# Substitutions in a nanobody against a YCII-related protein

The target is a YCII-related domain-containing protein from Actinomycetota.

Target sequence: MKYAMLIYGDDSQWVDLPGEEKVKLRAEEMPRWVALFEELQKADPDVSGHELDGRTTAKVVRVRDGERIVTDGPFAETKEVVGGVFLADLPDLDEAIRLASQIPVAEMGSIEIRPVVQ

Starting nanobody, numbered sequentially along the chain: QVQLQESGGGLVQPGGSLRLSCAASGSITSKYDFGWYRQAPGKQRELVAAISSRGYTYYADSVKGRFTISRDNAKNTVYLQMNSLKPEDTAVYYCTAFRFFQARVYWGQGTQVTVSS

Modelled complex:
Amino acid sequence: MKYAMLIYGDDSQWVDLPGEEKVKLRAEEMPRWVALFEELQKADPDVSGHELDGRTTAKVVRVRDGERIVTDGPFAETKEVVGGVFLADLPDLDEAIRLASQIPVAEMGSIEIRPVVQ
Amino acid sequence: QVQLQESGGGLVQPGGSLRLSCAASGSITSKYDFGWYRQAPGKQRELVAAISSRGYTYYADSVKGRFTISRDNAKNTVYLQMNSLKPEDTAVYYCTAFRFFQARVYWGQGTQVTVSS
Repeated sequence: MKYAMLIYGDDSQWVDLPGEEKVKLRAEEMPRWVALFEELQKADPDVSGHELDGRTTAKVVRVRDGERIVTDGPFAETKEVVGGVFLADLPDLDEAIRLASQIPVAEMGSIEIRPVVQ
Repeated sequence: QVQLQESGGGLVQPGGSLRLSCAASGSITSKYDFGWYRQAPGKQRELVAAISSRGYTYYADSVKGRFTISRDNAKNTVYLQMNSLKPEDTAVYYCTAFRFFQARVYWGQGTQVTVSS
């Protein structure tokens, strides 16, 4: 079954760190990310993932009574914001949970797992 | 498909220098992060150096001050300058490319570096 893994983090972890500190943290985490990606590619050779830009680049679009309304920022005010997504075809939800728990962000943020309607 | 090809390995005496190159092709862009890993016989591979898409660098403590990673985006190539080489640096060196949250990592085939008298 295909699952979406929505990766939520707070600003201090991914968005607002100084560039030099962010590079150091990413480099220290790099072996963990590499190992996870190898497992995901083995489970689903067509696995995809995308990093989203920071919350300040977000736009929300609504149409009300035929009028387009555009506002800045994510539509939900939360400390954690979506920063990335993985799409993987995995055997079951238990495997999806196991792999999601290996995402480094899961230690300070949250991973929301949702089956993709097929 | 992304392809990574390492070159520049060889045999060198202790205290010597080598420059490794990693040529990237396919869809690898200036937005990718690159790393150099090494693996000695019977050991797990280890991250030696990394360079982000923005040019920030990382070095393992064992090579800090001796190795320098750099990138030339015009040539789509990443380099590892290795100075003051020691027998402990003997390994197969692998170039890797990835973007965080891409769920994908790419590896080269490796280049042998041997430091021996």

All structures and binding outcomes here are computed predictions, with none measured experimentally.

## Design 1: A50G

A50G, in CDR2, ranks about level with the starting nanobody, which remains the reference. A50 only grazes target M30, and glycine makes no lasting contact, so the methyl group appears to contribute little.

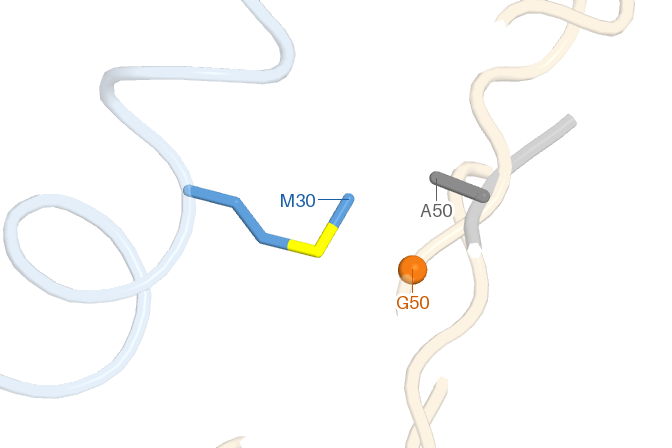
A50G beside target M30, with the old side chain in gray, the new one in orange and the target in blue. Only one of the repeated predictions is pictured each time, with dashes for its possible hydrogen bonds; only those that persist from model to model count as bonds in the text.

## Design 2: V105I

With V105I in CDR3, the modelled interaction gets weaker. Like valine, isoleucine packs against the target's helical V34 and F37 and keeps a backbone hydrogen bond to target Q41. Binder Y37 even gains contact with target V34, so the contacts do not explain the drop.

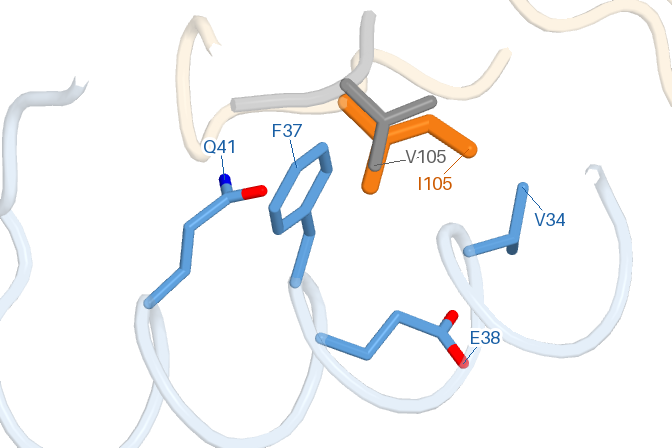
V105I with target V34, F37, E38 and Q41.

## Design 3: R54I/F100R

R54I/F100R ranks higher and becomes the reference. In CDR2, R54 has no stable target contact, while I54 brushes target R26. In CDR3, F100 lies against target R26 and W33. Arginine keeps the W33 contact and adds a salt bridge to target E29, though it sits near the like charge of R26.

Binder F98 gains target W33, binder Y56 shifts from target E20 to K22, and binder F101 loses target F86. Arginine's long stem and charged tip plausibly suit this mixed aromatic and acidic surface, but neither substitution can be credited alone.

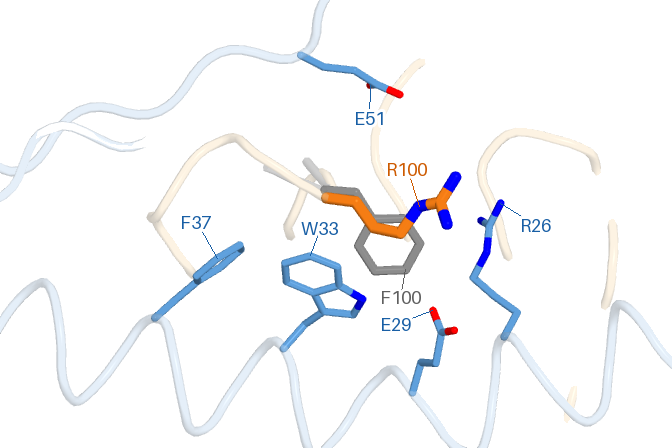
F100R among target R26, E29, W33, F37 and E51.

## Design 4: F98A/V105N

The CDR3 pair F98A/V105N ranks lower than the reference. The F98 ring covers target M30, W33, V34 and F37, whereas alanine hardly reaches V34. N105 retains valine's contacts and adds a hydrogen bond to the target V34 backbone. Binder Y37 gains target V34, but binder W107 loses its hydrogen bond to target E38, and Y56 leaves target K22. Uncovering the hydrophobic helix face is a likely cost, although either substitution could be responsible.

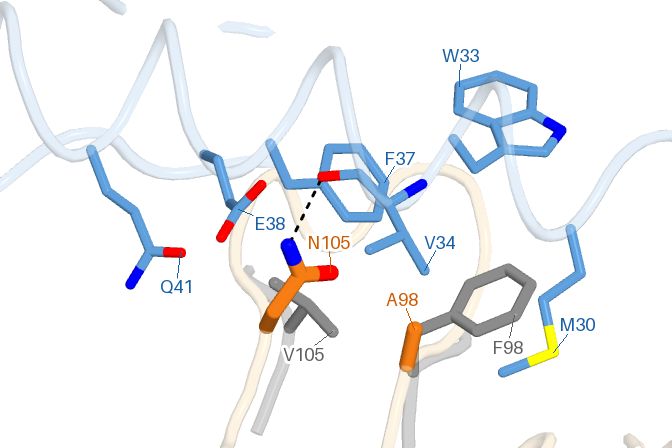
F98A/V105N with target M30, W33, V34, F37, E38 and Q41.

## Design 5: F101V

F101V, in CDR3, weakens the modelled interaction. Phenylalanine contacts target I7, W33, E51, G84 and the target's own V105. Valine keeps all but the last, adds target H50 and F86, and preserves the main-chain hydrogen bond with H50. Elsewhere, binder A103 gains target S48 and Y56 loses target K22. The smaller side chain probably fills this largely nonpolar site less completely.

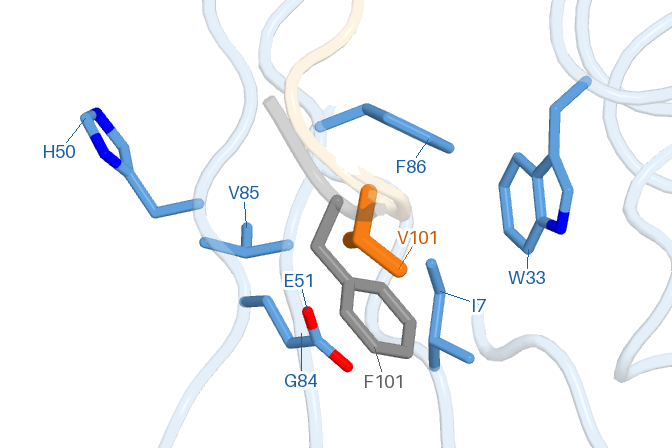
F101V with target I7, W33, H50, E51, G84 and F86.

## Design 6: D33N/G35R

D33N/G35R, in CDR1, ranks far lower. In the reference, D33 forms a salt bridge with target R26, and G35 has no persistent contact. The variant cannot be placed reliably on the target, so its contacts are unknown. Removing the negative charge, crowding the glycine position with arginine, or both could explain the result.

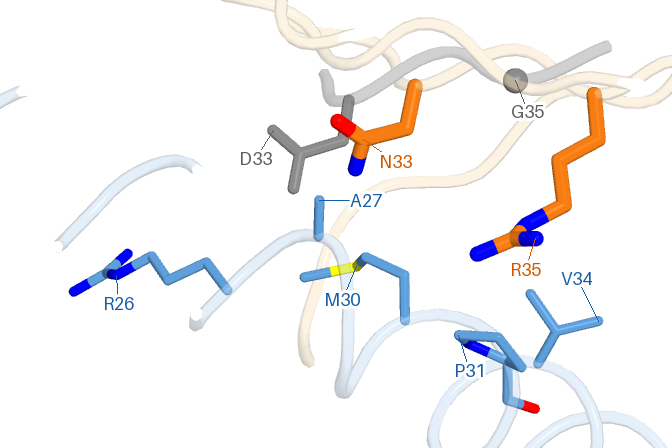
D33N/G35R with target R26, A27, M30, P31 and V34.

## Design 7: T57A

The ranking hardly moves with T57A in CDR2, and the reference stands. Threonine's faint contact with target V23 disappears, as does the packing of binder F101 against target G84. Neither seems to carry much weight.

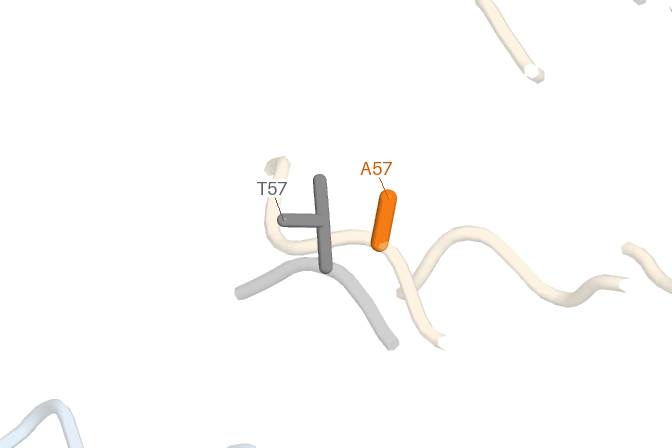
T57A, with no target residue near enough to be drawn.

## Design 8: V105T

V105T ranks lower. Threonine keeps the backbone hydrogen bond to target Q41 but gives up valine's packing against target V34 and F37. In CDR2, Y56 moves from target K22 to A27, which binder Y58 no longer contacts. Threonine has nearly the shape of valine, which suggests that a hydroxyl is a poor replacement for a methyl on this hydrophobic patch.

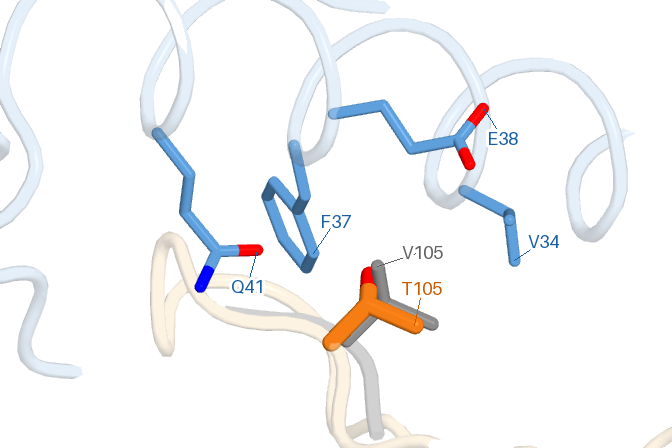
V105T beside target V34, F37, E38 and Q41.

## Design 9: G35S

G35S leaves the modelled interaction essentially unchanged and is not carried forward. Neither glycine nor serine engages the target consistently, so this CDR1 position appears to accept a small side chain without benefiting from it.

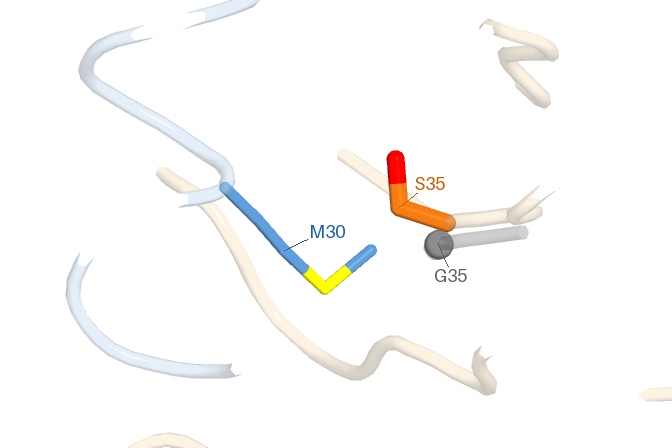
G35S near target M30.

## Design 10: Y56N/R100N

For Y56N/R100N, the modelled interaction gets weaker. Y56 rests on target K22 and V23, and asparagine retains only V23. N100 loses arginine's salt bridge to target E29 and merely skims target R26, W33 and E51, while binder F101 regains target F86. The loss of reach and charge at position 100 is a plausible cause, but its effect is not separated from that of Y56N.

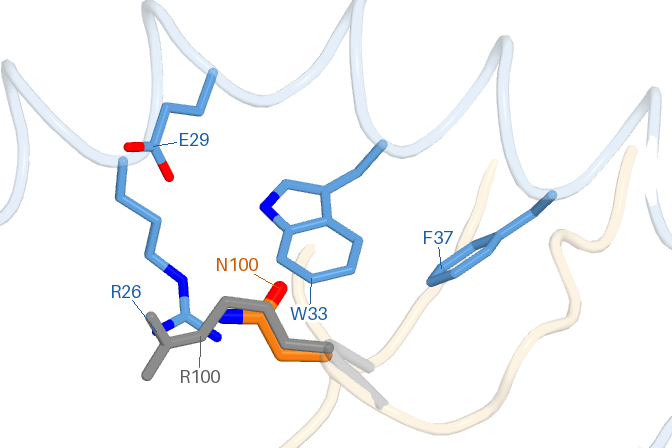
R100N with target R26, E29, W33 and F37.

## Design 11: V105N

On its own, V105N ranks lower. Asparagine holds valine's contacts with target V34, F37 and Q41 and adds a hydrogen bond to the V34 backbone. As in design 4, binder W107 loses its hydrogen bond to target E38, and Y56 loses target K22. The new bond may not repay the cost of partly burying an amide. Together with the isoleucine and threonine results, this suggests that the site prefers both valine's size and its nonpolar character.

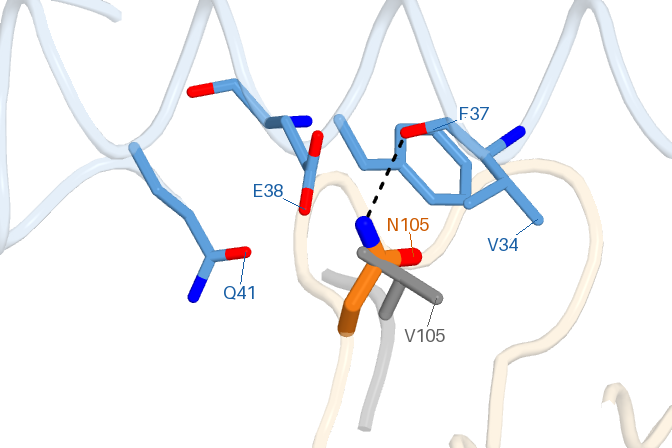
V105N against target V34, F37, E38 and Q41.

## Design 12: Y58K/F101Y

Y58K/F101Y ranks about the same as the reference and is not adopted. In CDR2, lysine exchanges tyrosine's packing on target A27 for a salt bridge with target E28. Y101 reproduces the contacts of phenylalanine, including target V105 and the main-chain bond to target H50. Binder I54 gains target V23, and Y56 moves from target K22 to K24. Both substitutions may be tolerated, or their effects may cancel.

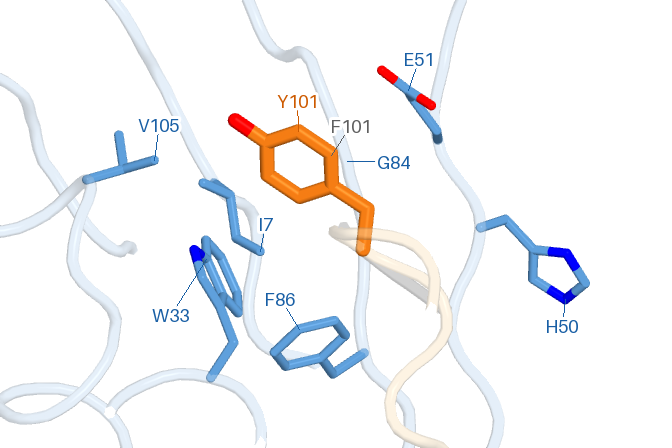
F101Y among target I7, W33, H50, E51, G84, F86 and V105.

## Design 13: R104L

R104L, in CDR3, makes the modelled interaction far weaker. Both side chains lie against target Q41, but only arginine hydrogen-bonds to the backbone of the target loop at P45 and V47. Leucine's side chain has no donor for backbone carbonyls, so these bonds are likely an important anchor.

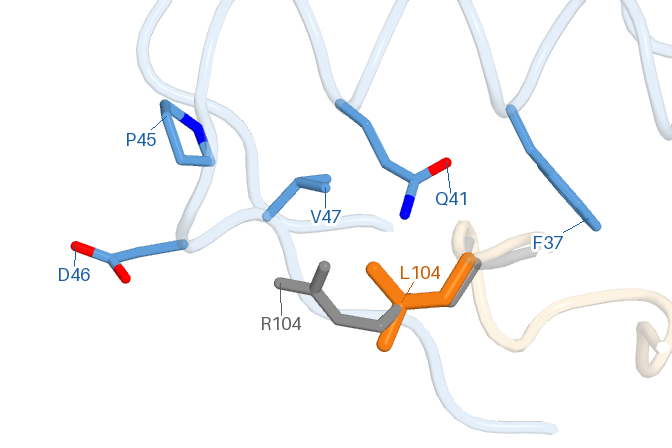
R104L with target F37, Q41, P45, D46 and V47.

## Design 14: Y56G

With Y56G, the modelled interaction gets stronger, and the substitution joins R54I/F100R in the reference. Tyrosine packs against target K22 and V23, while glycine only grazes V23 and A27. The gains appear in neighbouring binder residues: S53 hydrogen-bonds to target R26, and I54 packs against target D16 and V23. Removing the ring, or freeing the backbone, may let CDR2 settle closer to the helix.

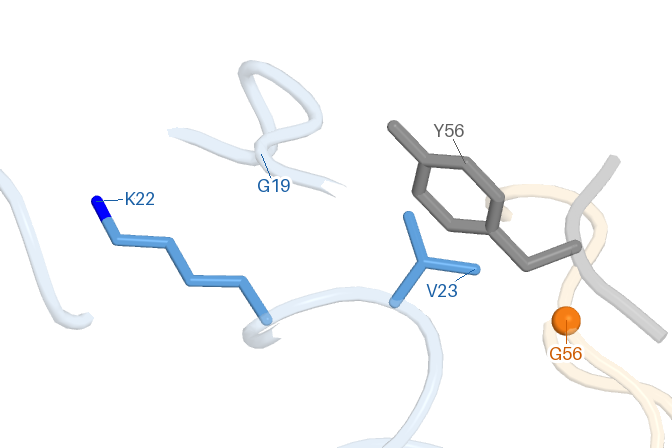
Y56G beside target G19, K22 and V23.

## Design 15: F101V

Repeated on the reference carrying Y56G, F101V again ranks lower. Valine keeps the main-chain bond with target H50 and adds packing there, but misses target W14 and V105, which the ring reaches. Binder L47 also loses target M30, and binder R99 loses a salt bridge to target E51. The same result in both backgrounds supports a preference for a large ring here.

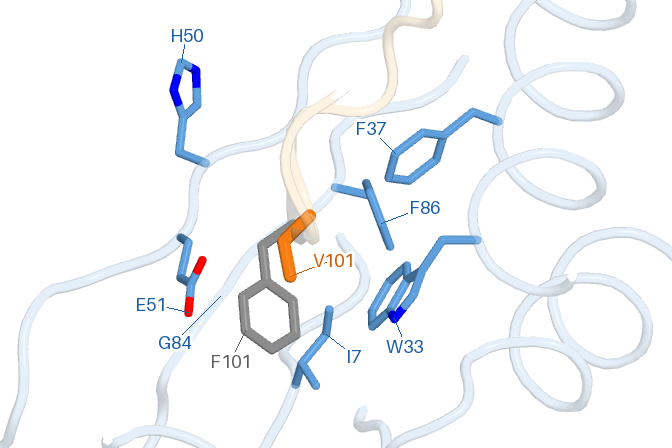
F101V among target I7, W33, F37, H50, E51, G84 and F86.

## Design 16: Q102G

Q102G, in CDR3, ranks higher and is kept. Glutamine makes only glancing contact with target F37, S48, G49, H50 and F86, and glycine does likewise except at H50. Binder A103 gains packing on target S48. Meanwhile, binder I54 loses target D16, F101 loses target W14, and R99 loses its salt bridge to target E51. These contacts do not readily explain the gain, though glycine may ease the turn of the loop.

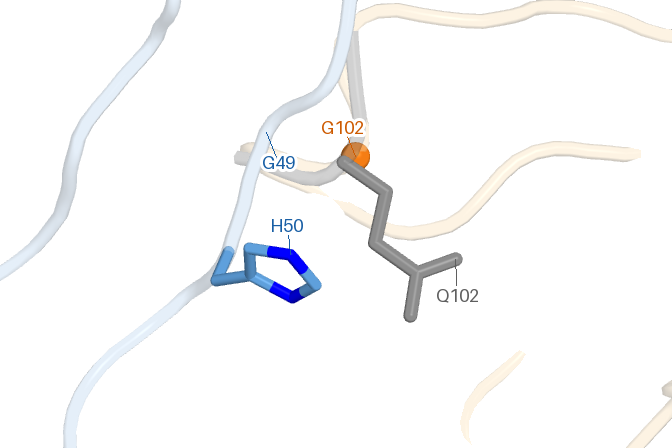
Q102G beside target G49 and H50.

## Final design: R54I/Y56G/F100R/Q102G

The best design overall carries R54I/Y56G/F100R/Q102G. It ranks far higher than the starting nanobody, and its interface is predicted with confidence.

Final sequence: QVQLQESGGGLVQPGGSLRLSCAASGSITSKYDFGWYRQAPGKQRELVAAISSIGGTYYADSVKGRFTISRDNAKNTVYLQMNSLKPEDTAVYYCTAFRRFGARVYWGQGTQVTVSS

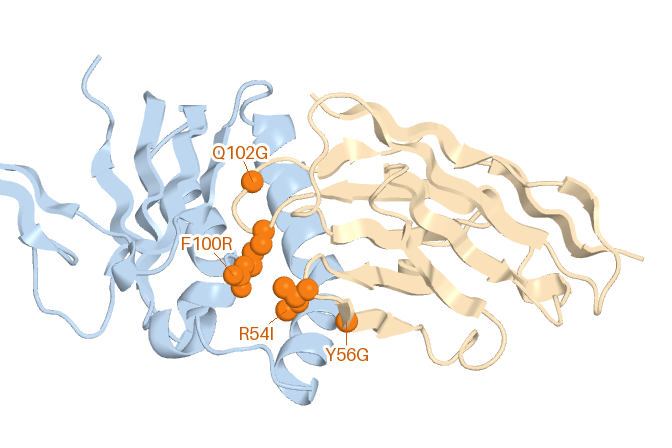
The whole final complex, with the target in pale blue, the binder in pale orange and the R54I/Y56G/F100R/Q102G positions as orange spheres.

## What this target wants from a binder

The predictions favor a CDR3 that covers the target's hydrophobic helix face and reaches the adjoining strands. Binder F98 spans target M30, W33, V34 and F37. Binder position 101 does better with an aromatic ring than with valine, while its backbone pairs with target H50. At binder position 105, valine outranks both the larger isoleucine and the polar threonine and asparagine.

Around this core, the models favor keeping binder R104, whose side chain bonds to the target loop backbone. The final complex also has salt bridges from binder D33 to target R26, from framework R45 to target E38, and from binder R100 to target E51, in place of its earlier partner E29. Framework L47 and W107 add packing along the helix. Of these residues, only R104 is tested alone.

Glycine is favored at binder positions 56 and 102, possibly because it helps neighbouring residues fit. The predictions argue against shrinking F101, changing binder V105 in the ways tried, or removing the hydrogen-bond donors of R104. They also disfavor the pairs F98A/V105N, Y56N/R100N and especially D33N/G35R.